The target is a stretch of the acetate-CoA ligase from Neisseria shayeganii, and this is its sequence: MIKVHKDGQYLIVHESTEQGHAKLGWNVVERDLPDEAEAMPLDPHKLGTAALKAELAARQIEVPEGAKKADLVALLEAALAAEGGGHD
The binder is an antibody Fv with a heavy chain, HC, and a light chain, LC, and it starts as: VH: QVQLKESGPGLVAPSQSLSITCTVSGFSLTDYGINWVRQPPEKGLEWLGMIFDDGSTTYNSALKSRLSITKDNSKSQVFLKMNSLQTDDTARYYCAMNPYGPNLVYWGQGTLVTVSA VL: NIMMTQSPSSLAVSAGEKVTMSCKSSQSLVRSYSGRNYLAWYQQKPGQSPKLLIYWASNRYSGVPDRFTGSGSGTDFTLTINSVQTEDLAVYYCHQDKEQPTFGGGTKLEIK

Computed backbone of the complex, before any changes:
Amino acid sequence: MIKVHKDGQYLIVHESTEQGHAKLGWNVVERDLPDEAEAMPLDPHKLGTAALKAELAARQIEVPEGAKKADLVALLEAALAAEGGGHD
Amino acid sequence: QVQLKESGPGLVAPSQSLSITCTVSGFSLTDYGINWVRQPPEKGLEWLGMIFDDGSTTYNSALKSRLSITKDNSKSQVFLKMNSLQTDDTARYYCAMNPYGPNLVYWGQGTLVTVSA
Amino acid sequence: NIMMTQSPSSLAVSAGEKVTMSCKSSQSLVRSYSGRNYLAWYQQKPGQSPKLLIYWASNRYSGVPDRFTGSGSGTDFTLTINSVQTEDLAVYYCHQDKEQPTFGGGTKLEIK
């Protein structure tokens, strides 16, 4: 896990998403964090469509043609669950 | 440094429209959504609506017919408009940043709007 | 809409005492994909904007003292302040954002 920073916000994300997050303007501030590191976790329900697509692209997840926002949210939720995301 | 500041009219007559501006700094409105929440004097909090980073909106269903949220990304401003004001619309109006994480972390100080004849 | 009911509406305790307050939702706050409870607690001190204390029912936000503990799941949630301090004088609101965000009516905490 890595800790990234943008606009006064910190996230803990899987290291495989580093390049994708860098393209979104996030800067790595800590590396090799344990999976349970205390941070503000990503909530897909708070993202607009463009941000949802960017987070899916950071994970190399293809967006189906004609996908609705709810489909994008579900895809990202499933990806975060598979990554063993933050606590609780 | 993330900051939000509301600017509103203070006093508005019944049946008129309310316009409030949320001016933000320390982040881009192309990256984060903005929520509006109000609080009548000595009462609880009521969510009004949200504008997402992509400009799409959601509104409190009870107030949707009277609300409009828009923004100007280049000016770092979000606008709340509410029509057909009544005296029970008197409240402190807040804008709050909805980060990529859960829940509202950054709040403005709020601006008091009084609806009085 | 999901209705949020808080109890008690107010209470007063001495500094150092343990405080427990309840929040109940009219529907489960669990999302099936994440398994998380979309329940938060906010503190609002007199004359101040609300401040996030707890997210996802039990996670303390950065900088929140250890004496604040969120617990519960589904429809029944609790905020506990283990040893109340004088600076904890505030109204505490629960909040759900599983769907259209709604707040509880608040619990006012006073220090004797």

Residues are numbered straight along each chain, not by an antibody scheme. Every structure and every outcome here is a model's computation, not a measurement. Whether any of these designs really binds is unknown.

Look first at the site. Its centre is the target's stretch from Asp35 to Ala51, a loop with helix on either side. Met40, Pro41 and Leu42 offer greasy surface, Asp43 and Glu36 bring negative charge, and His45 and Lys46 sit close by. Glu55, Glu77 and the tail residues His87 and Asp88 lie further out. In the starting model, HC Phe52 covers target Lys46, Leu47 and Gly48, HC Tyr100 reaches target Leu11, Trp26, Leu42 and Leu47, and LC Tyr55, Trp56 and Tyr61 line Met40 and Pro41. LC Asp97 pairs with target Lys46, though it also sits near the like-charged Asp43.

Q: The first variant carries HC D53E/Y100R, one mutation in CDR-H2 and one in CDR-H3. What happens to the start?

A: Computed binding goes up, and the variant becomes the incumbent. HC Glu53 keeps Asp53's hydrogen bond to the backbone of target Gly48 and adds contact with Gly48 and Ala51. HC Arg100 gives up Tyr100's contacts with Leu11, Trp26 and Leu47, keeps Leu42, and gains a salt bridge with target Glu55. Opposite charge plausibly helps, but the pose shifts and the two mutations are not separated.

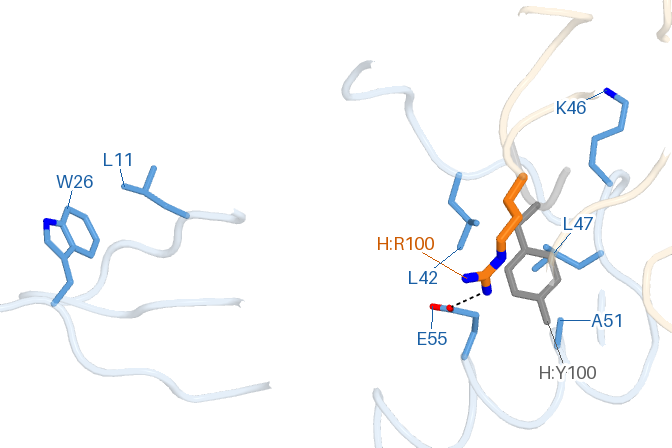
HC Y100R near target Leu42, Leu47 and Glu55, with the old side chain gray, the new one orange and the target's residues blue. Throughout, dashed lines are the polar contacts of just the one model drawn; the text follows the consensus of the predictions, so the two can differ.

Q: Now take that arginine and reverse its charge, with HC R100D. Does the site accept it?

A: Predicted binding is greatly reduced, so the incumbent stays. HC Arg100 touches target Leu42 and bridges to Glu55; for Asp100 the model finds no reliable placement. An acid facing an acidic neighbourhood is a likely reason.

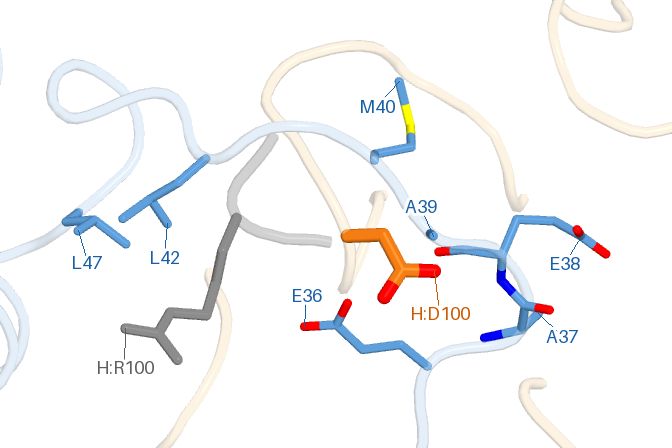
HC R100D laid onto the incumbent's pose, near target Glu36, Glu38, Met40 and Leu42.

Q: Two residues along CDR-H3, HC Pro102 rests against target Met40 and Asp43. What does the much larger ring of HC P102W do there?

A: It brings computed binding down, and the incumbent holds. The model cannot settle Trp102 with any certainty. Its bulk may be too much for this spot, although without a trusted pose that remains a guess.

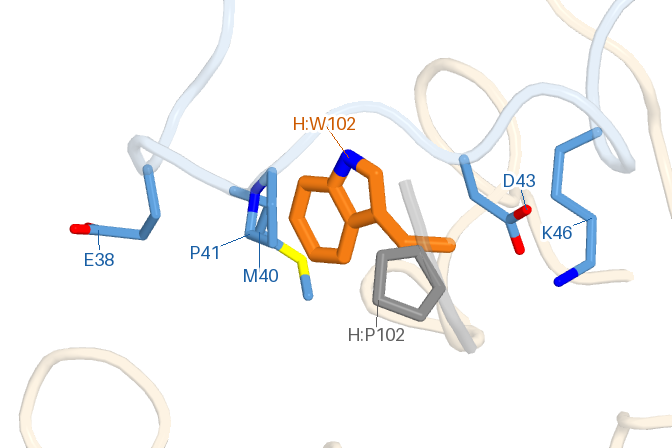
HC P102W laid onto the incumbent's pose, near target Met40, Pro41 and Asp43.

Q: What if HC E53K/Y106D changes charge in CDR-H2 and CDR-H3 together?

A: Computed binding falls a long way, and the variant is dropped. Before, HC Glu53 bonds to the backbone of target Gly48 and touches Ala51, while HC Tyr106 lies against target Ala37. Afterwards neither new side chain has a dependable position. Both changes alter charge, but this variant cannot say which one does the harm.

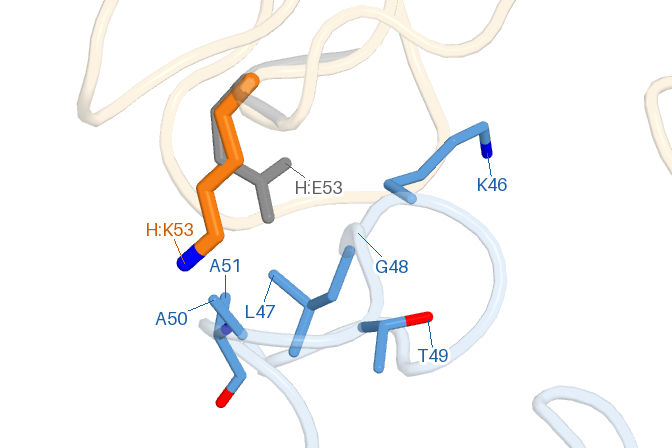
HC E53K laid onto the incumbent's pose, near target Gly48, Thr49 and Ala51.

Q: Return to HC Pro102, this time with HC P102L. How does a mid-sized greasy side chain fare?

A: Predicted binding is improved, and Leu102 joins the incumbent. It sits against target Met40 and Pro41, a fitting match of greasy surfaces, and it is smaller than the tryptophan. The pose shifts too: HC Arg100 now meets target Ala37 and Met40, and LC Tyr61 meets Glu36, while LC Arg31 loses its hydrogen bond to His45.

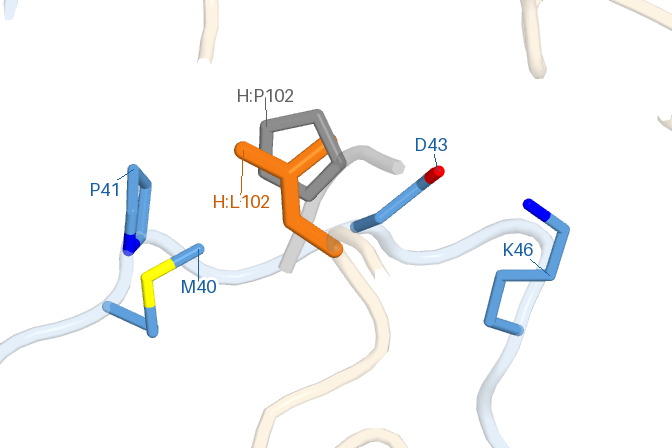
HC P102L near target Met40, Pro41 and Asp43.

Q: Turn to the light chain, where LC Y38Q/Y55R replaces two tyrosines with polar side chains. What follows?

A: A steep drop in computed binding, and the incumbent remains. LC Tyr55 covers target Met40 and Pro41, whereas LC Tyr38 only grazes Asp43. Neither replacement is placed with confidence. Losing aromatic surface over Met40 and Pro41 may matter, but the pair leaves the blame shared.

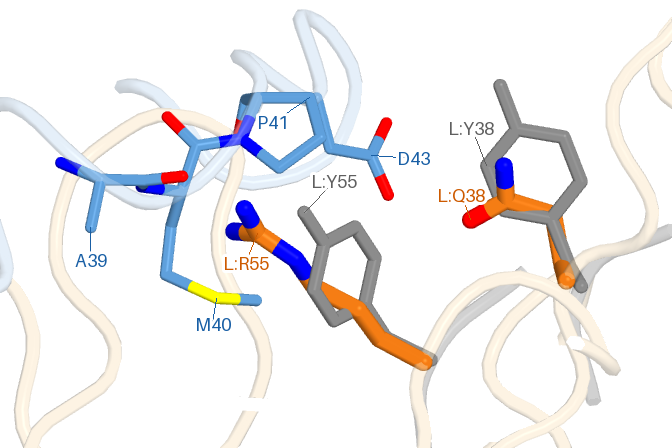
LC Y38Q and Y55R laid onto the incumbent's pose, near target Met40, Pro41 and Asp43.

Q: So what does LC position 38 do by itself, if the variant is LC Y38E?

A: Predicted binding is again much reduced, and Tyr38 stays. Its contact with target Asp43 is slight, yet the site does not tolerate glutamate here. Like charge near Asp43 is a reasonable suspicion, though Glu38 has no trusted pose to confirm it.

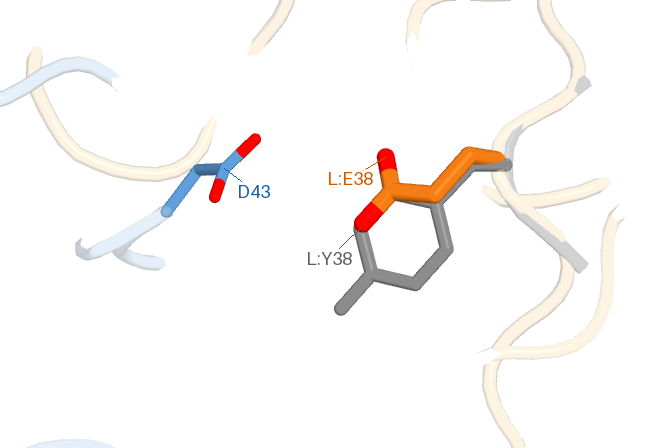
LC Y38E laid onto the incumbent's pose, near target Asp43.

Q: Next come two gentle aromatic swaps, HC F52Y/W56F, the first on HC and the second on LC. Can rings trade places freely?

A: Not in this pairing: computed binding goes down by a large margin, and the incumbent is kept. The puzzle is that HC Tyr52 still covers target Lys46, Leu47 and Gly48, and LC Phe56 still covers Pro41. LC Arg31 even regains its bond to His45, while HC Arg100 loses Ala37. These contacts do not explain so large a fall, nor do they separate the two mutations.

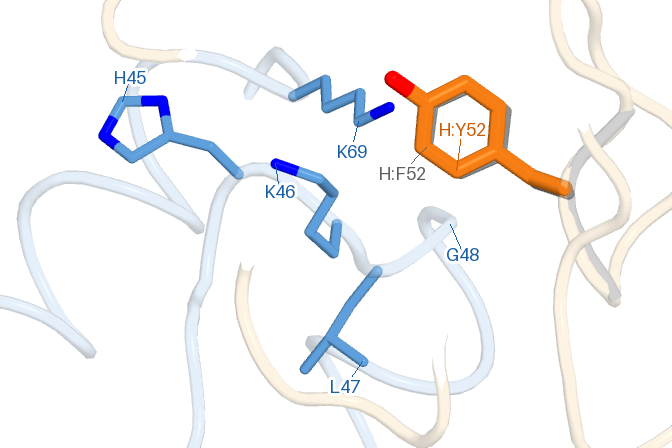
HC F52Y, with the old binder laid onto the new pose, near target Lys46, Leu47 and Gly48.

Q: HC Met50, in CDR-H2, lies along target Lys46. Can HC M50Q, similar in length but polar, stand in?

A: Predicted binding is strongly reduced, and Met50 stays. Gln50 keeps only a faint touch on Lys46, and HC Asp54 loses its contact with Gly48, despite a new hydrogen bond from HC Glu53 to the backbone of Thr49. The loss of greasy contact is a likely cause.

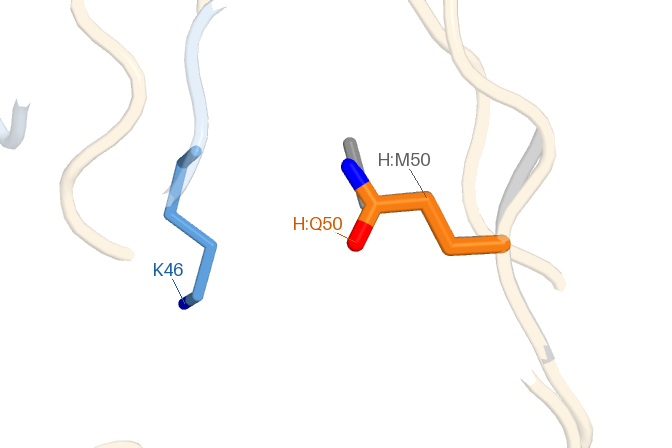
HC M50Q, with the old binder laid onto the new pose, near target Lys46.

Q: HC Gly101 has no side chain and lightly meets target Asp43, Lys46 and Leu47. What if HC G101K puts a long, charged one there?

A: Computed binding drops heavily, and the glycine is retained. Lys101 gets no dependable placement. The added size, in a place where glycine sits close to the target, probably costs more than any attraction to Asp43 returns.

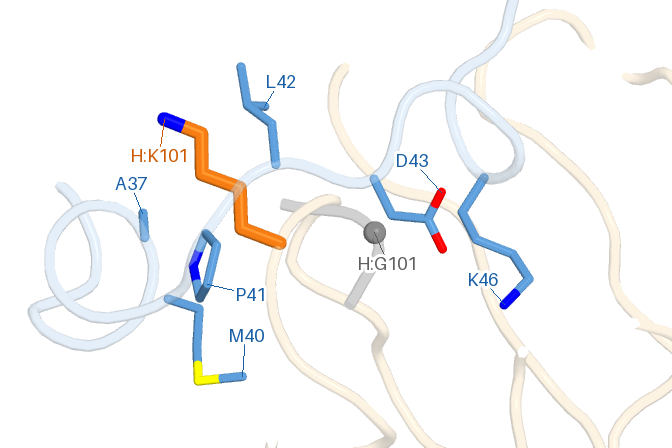
HC G101K laid onto the incumbent's pose, near target Asp43, Lys46 and Leu42.

Q: HC Tyr106 now hydrogen-bonds to target Glu36. What does HC Y106E make of that?

A: Far weaker predicted binding, so the incumbent stands. Glu106 has no lasting contact with the target, and an acid beside Glu36 would be expected to suffer from like charge. The pose shifts: HC Arg100 returns to Glu55 and HC Asp31 pairs with target Lys6, but HC Met50 leaves Lys46 and Arg100 leaves Ala37.

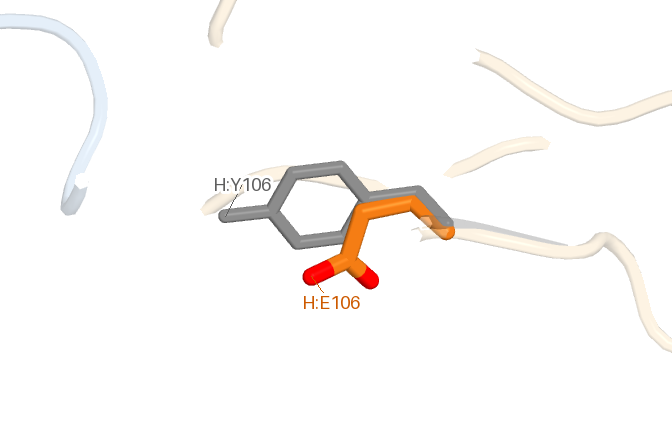
HC Y106E, with the old binder laid onto the new pose and no target residue close enough to be drawn.

Q: Does the original tyrosine work better in the present setting? The variant is HC R100Y/R36K, the second mutation being in CDR-L1 of LC.

A: Computed binding goes down, and both arginines remain. HC Tyr100 recovers target Leu11, Trp26 and Leu47, but Arg100's contacts with Ala37 and Met40 vanish. LC Arg36 has a salt bridge with target Asp88, where Lys36 manages only a passing touch. Losing that pairing may contribute, but the two mutations are entangled.

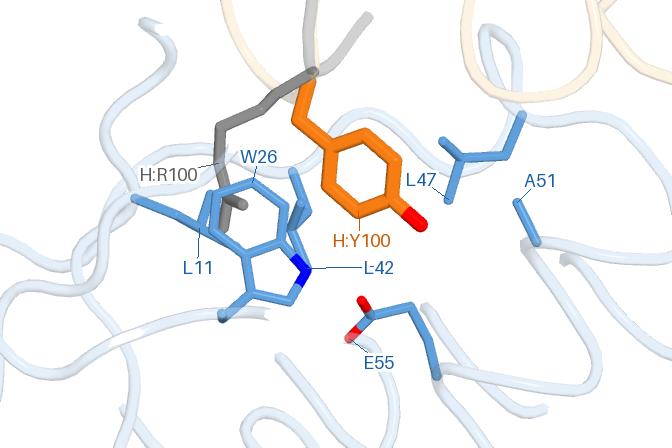
HC R100Y, with the old binder laid onto the new pose, near target Leu11, Trp26, Leu42 and Leu47.

Q: Then what is LC Arg36 worth alone, when LC R36G removes its side chain?

A: Predicted binding is reduced, and Arg36 is kept. Gly36 has no steady contact with the target, so the salt bridge with Asp88 is gone. That loss of charge pairing is the simplest explanation, even though LC Ser62 gains contact with Glu36.

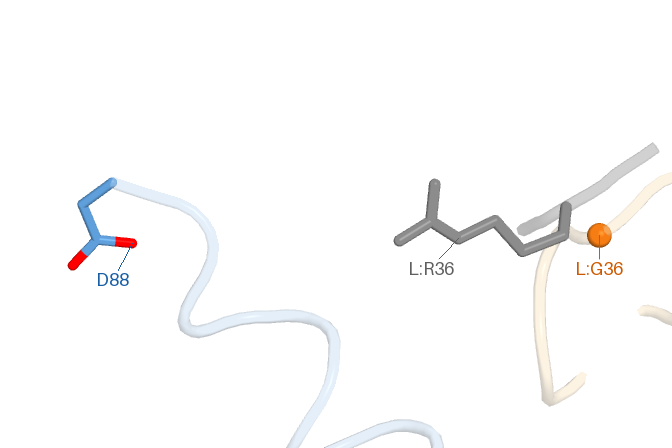
LC R36G near target Asp88.

Q: LC Trp56 covers target Pro41. Is another aromatic enough, as in LC W56Y?

A: No; computed binding falls sharply, and tryptophan stays. The model has no trustworthy position for Tyr56. The smaller, more polar ring may cover Pro41 less well, but that is only an inference.

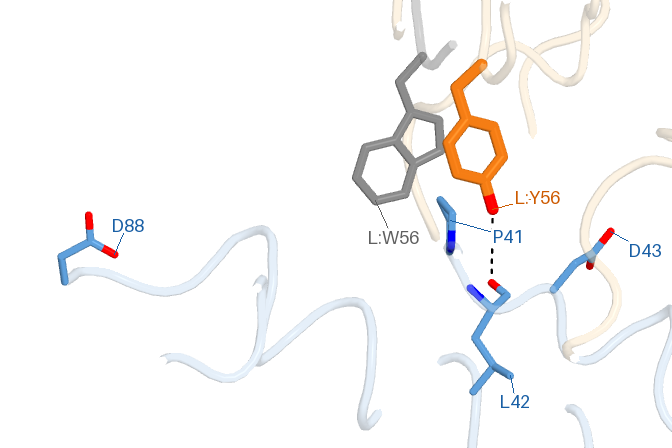
LC W56Y laid onto the incumbent's pose, near target Pro41, Leu42 and Asp43.

Q: LC Ser34, in CDR-L1, has no steady contact with the target. Can LC S34N change anything?

A: Predicted binding is improved, and Asn34 enters the incumbent. It only brushes target His87, which hardly explains the gain. Elsewhere, the backbone of HC Gly101 now bonds to Lys46, and LC Arg31 bonds to His45 again; these may help, but the cause is uncertain.

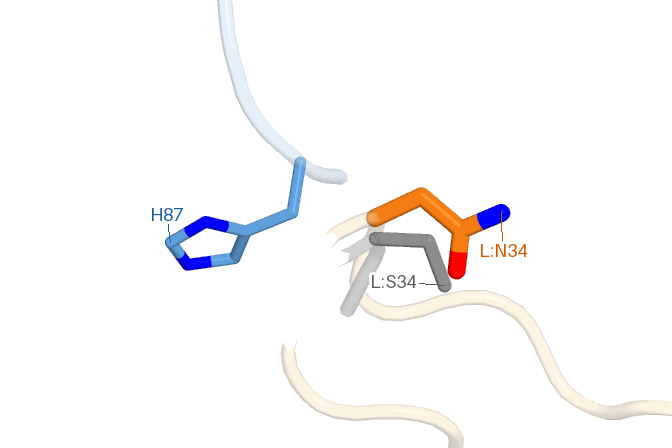
LC S34N near target His87.

That incumbent is the overall best, with computed binding far above the start. It carries HC D53E/Y100R/P102L and LC S34N: VH: QVQLKESGPGLVAPSQSLSITCTVSGFSLTDYGINWVRQPPEKGLEWLGMIFEDGSTTYNSALKSRLSITKDNSKSQVFLKMNSLQTDDTARYYCAMNPRGLNLVYWGQGTLVTVSA VL: NIMMTQSPSSLAVSAGEKVTMSCKSSQSLVRSYNGRNYLAWYQQKPGQSPKLLIYWASNRYSGVPDRFTGSGSGTDFTLTINSVQTEDLAVYYCHQDKEQPTFGGGTKLEIK

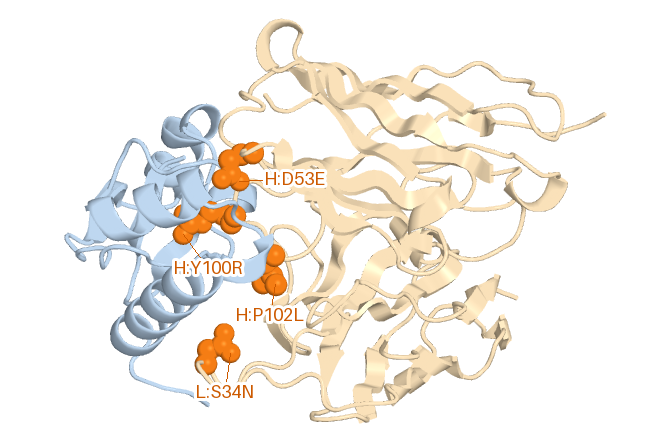
The whole final complex, target pale blue and binder pale orange, with the side chains that differ from the start as orange spheres.

What, then, does this target want from a binder? The predictions favor greasy and aromatic cover over target Met40 and Pro41: leucine at HC 102, rather than proline or tryptophan, and tryptophan at LC 56, with LC Tyr55 probably worth keeping. They favor methionine at HC 50 against Lys46, and bare glycine at HC 101.

Charge should answer charge. Arginine at LC 36 suits Asp88, and arginine at HC 100 looks better than aspartate, though its comparison with tyrosine is always mixed with another mutation. Glutamate at HC 53 belongs to a favorable pair, but its own share is unknown. Acids are best avoided at HC 100, HC 106 and LC 38, where tyrosine is favored at the last two. Phenylalanine at HC 52 is the cautious choice, since tyrosine was tried only alongside another mutation. Asparagine at LC 34 is favored too, for reasons the contacts leave open.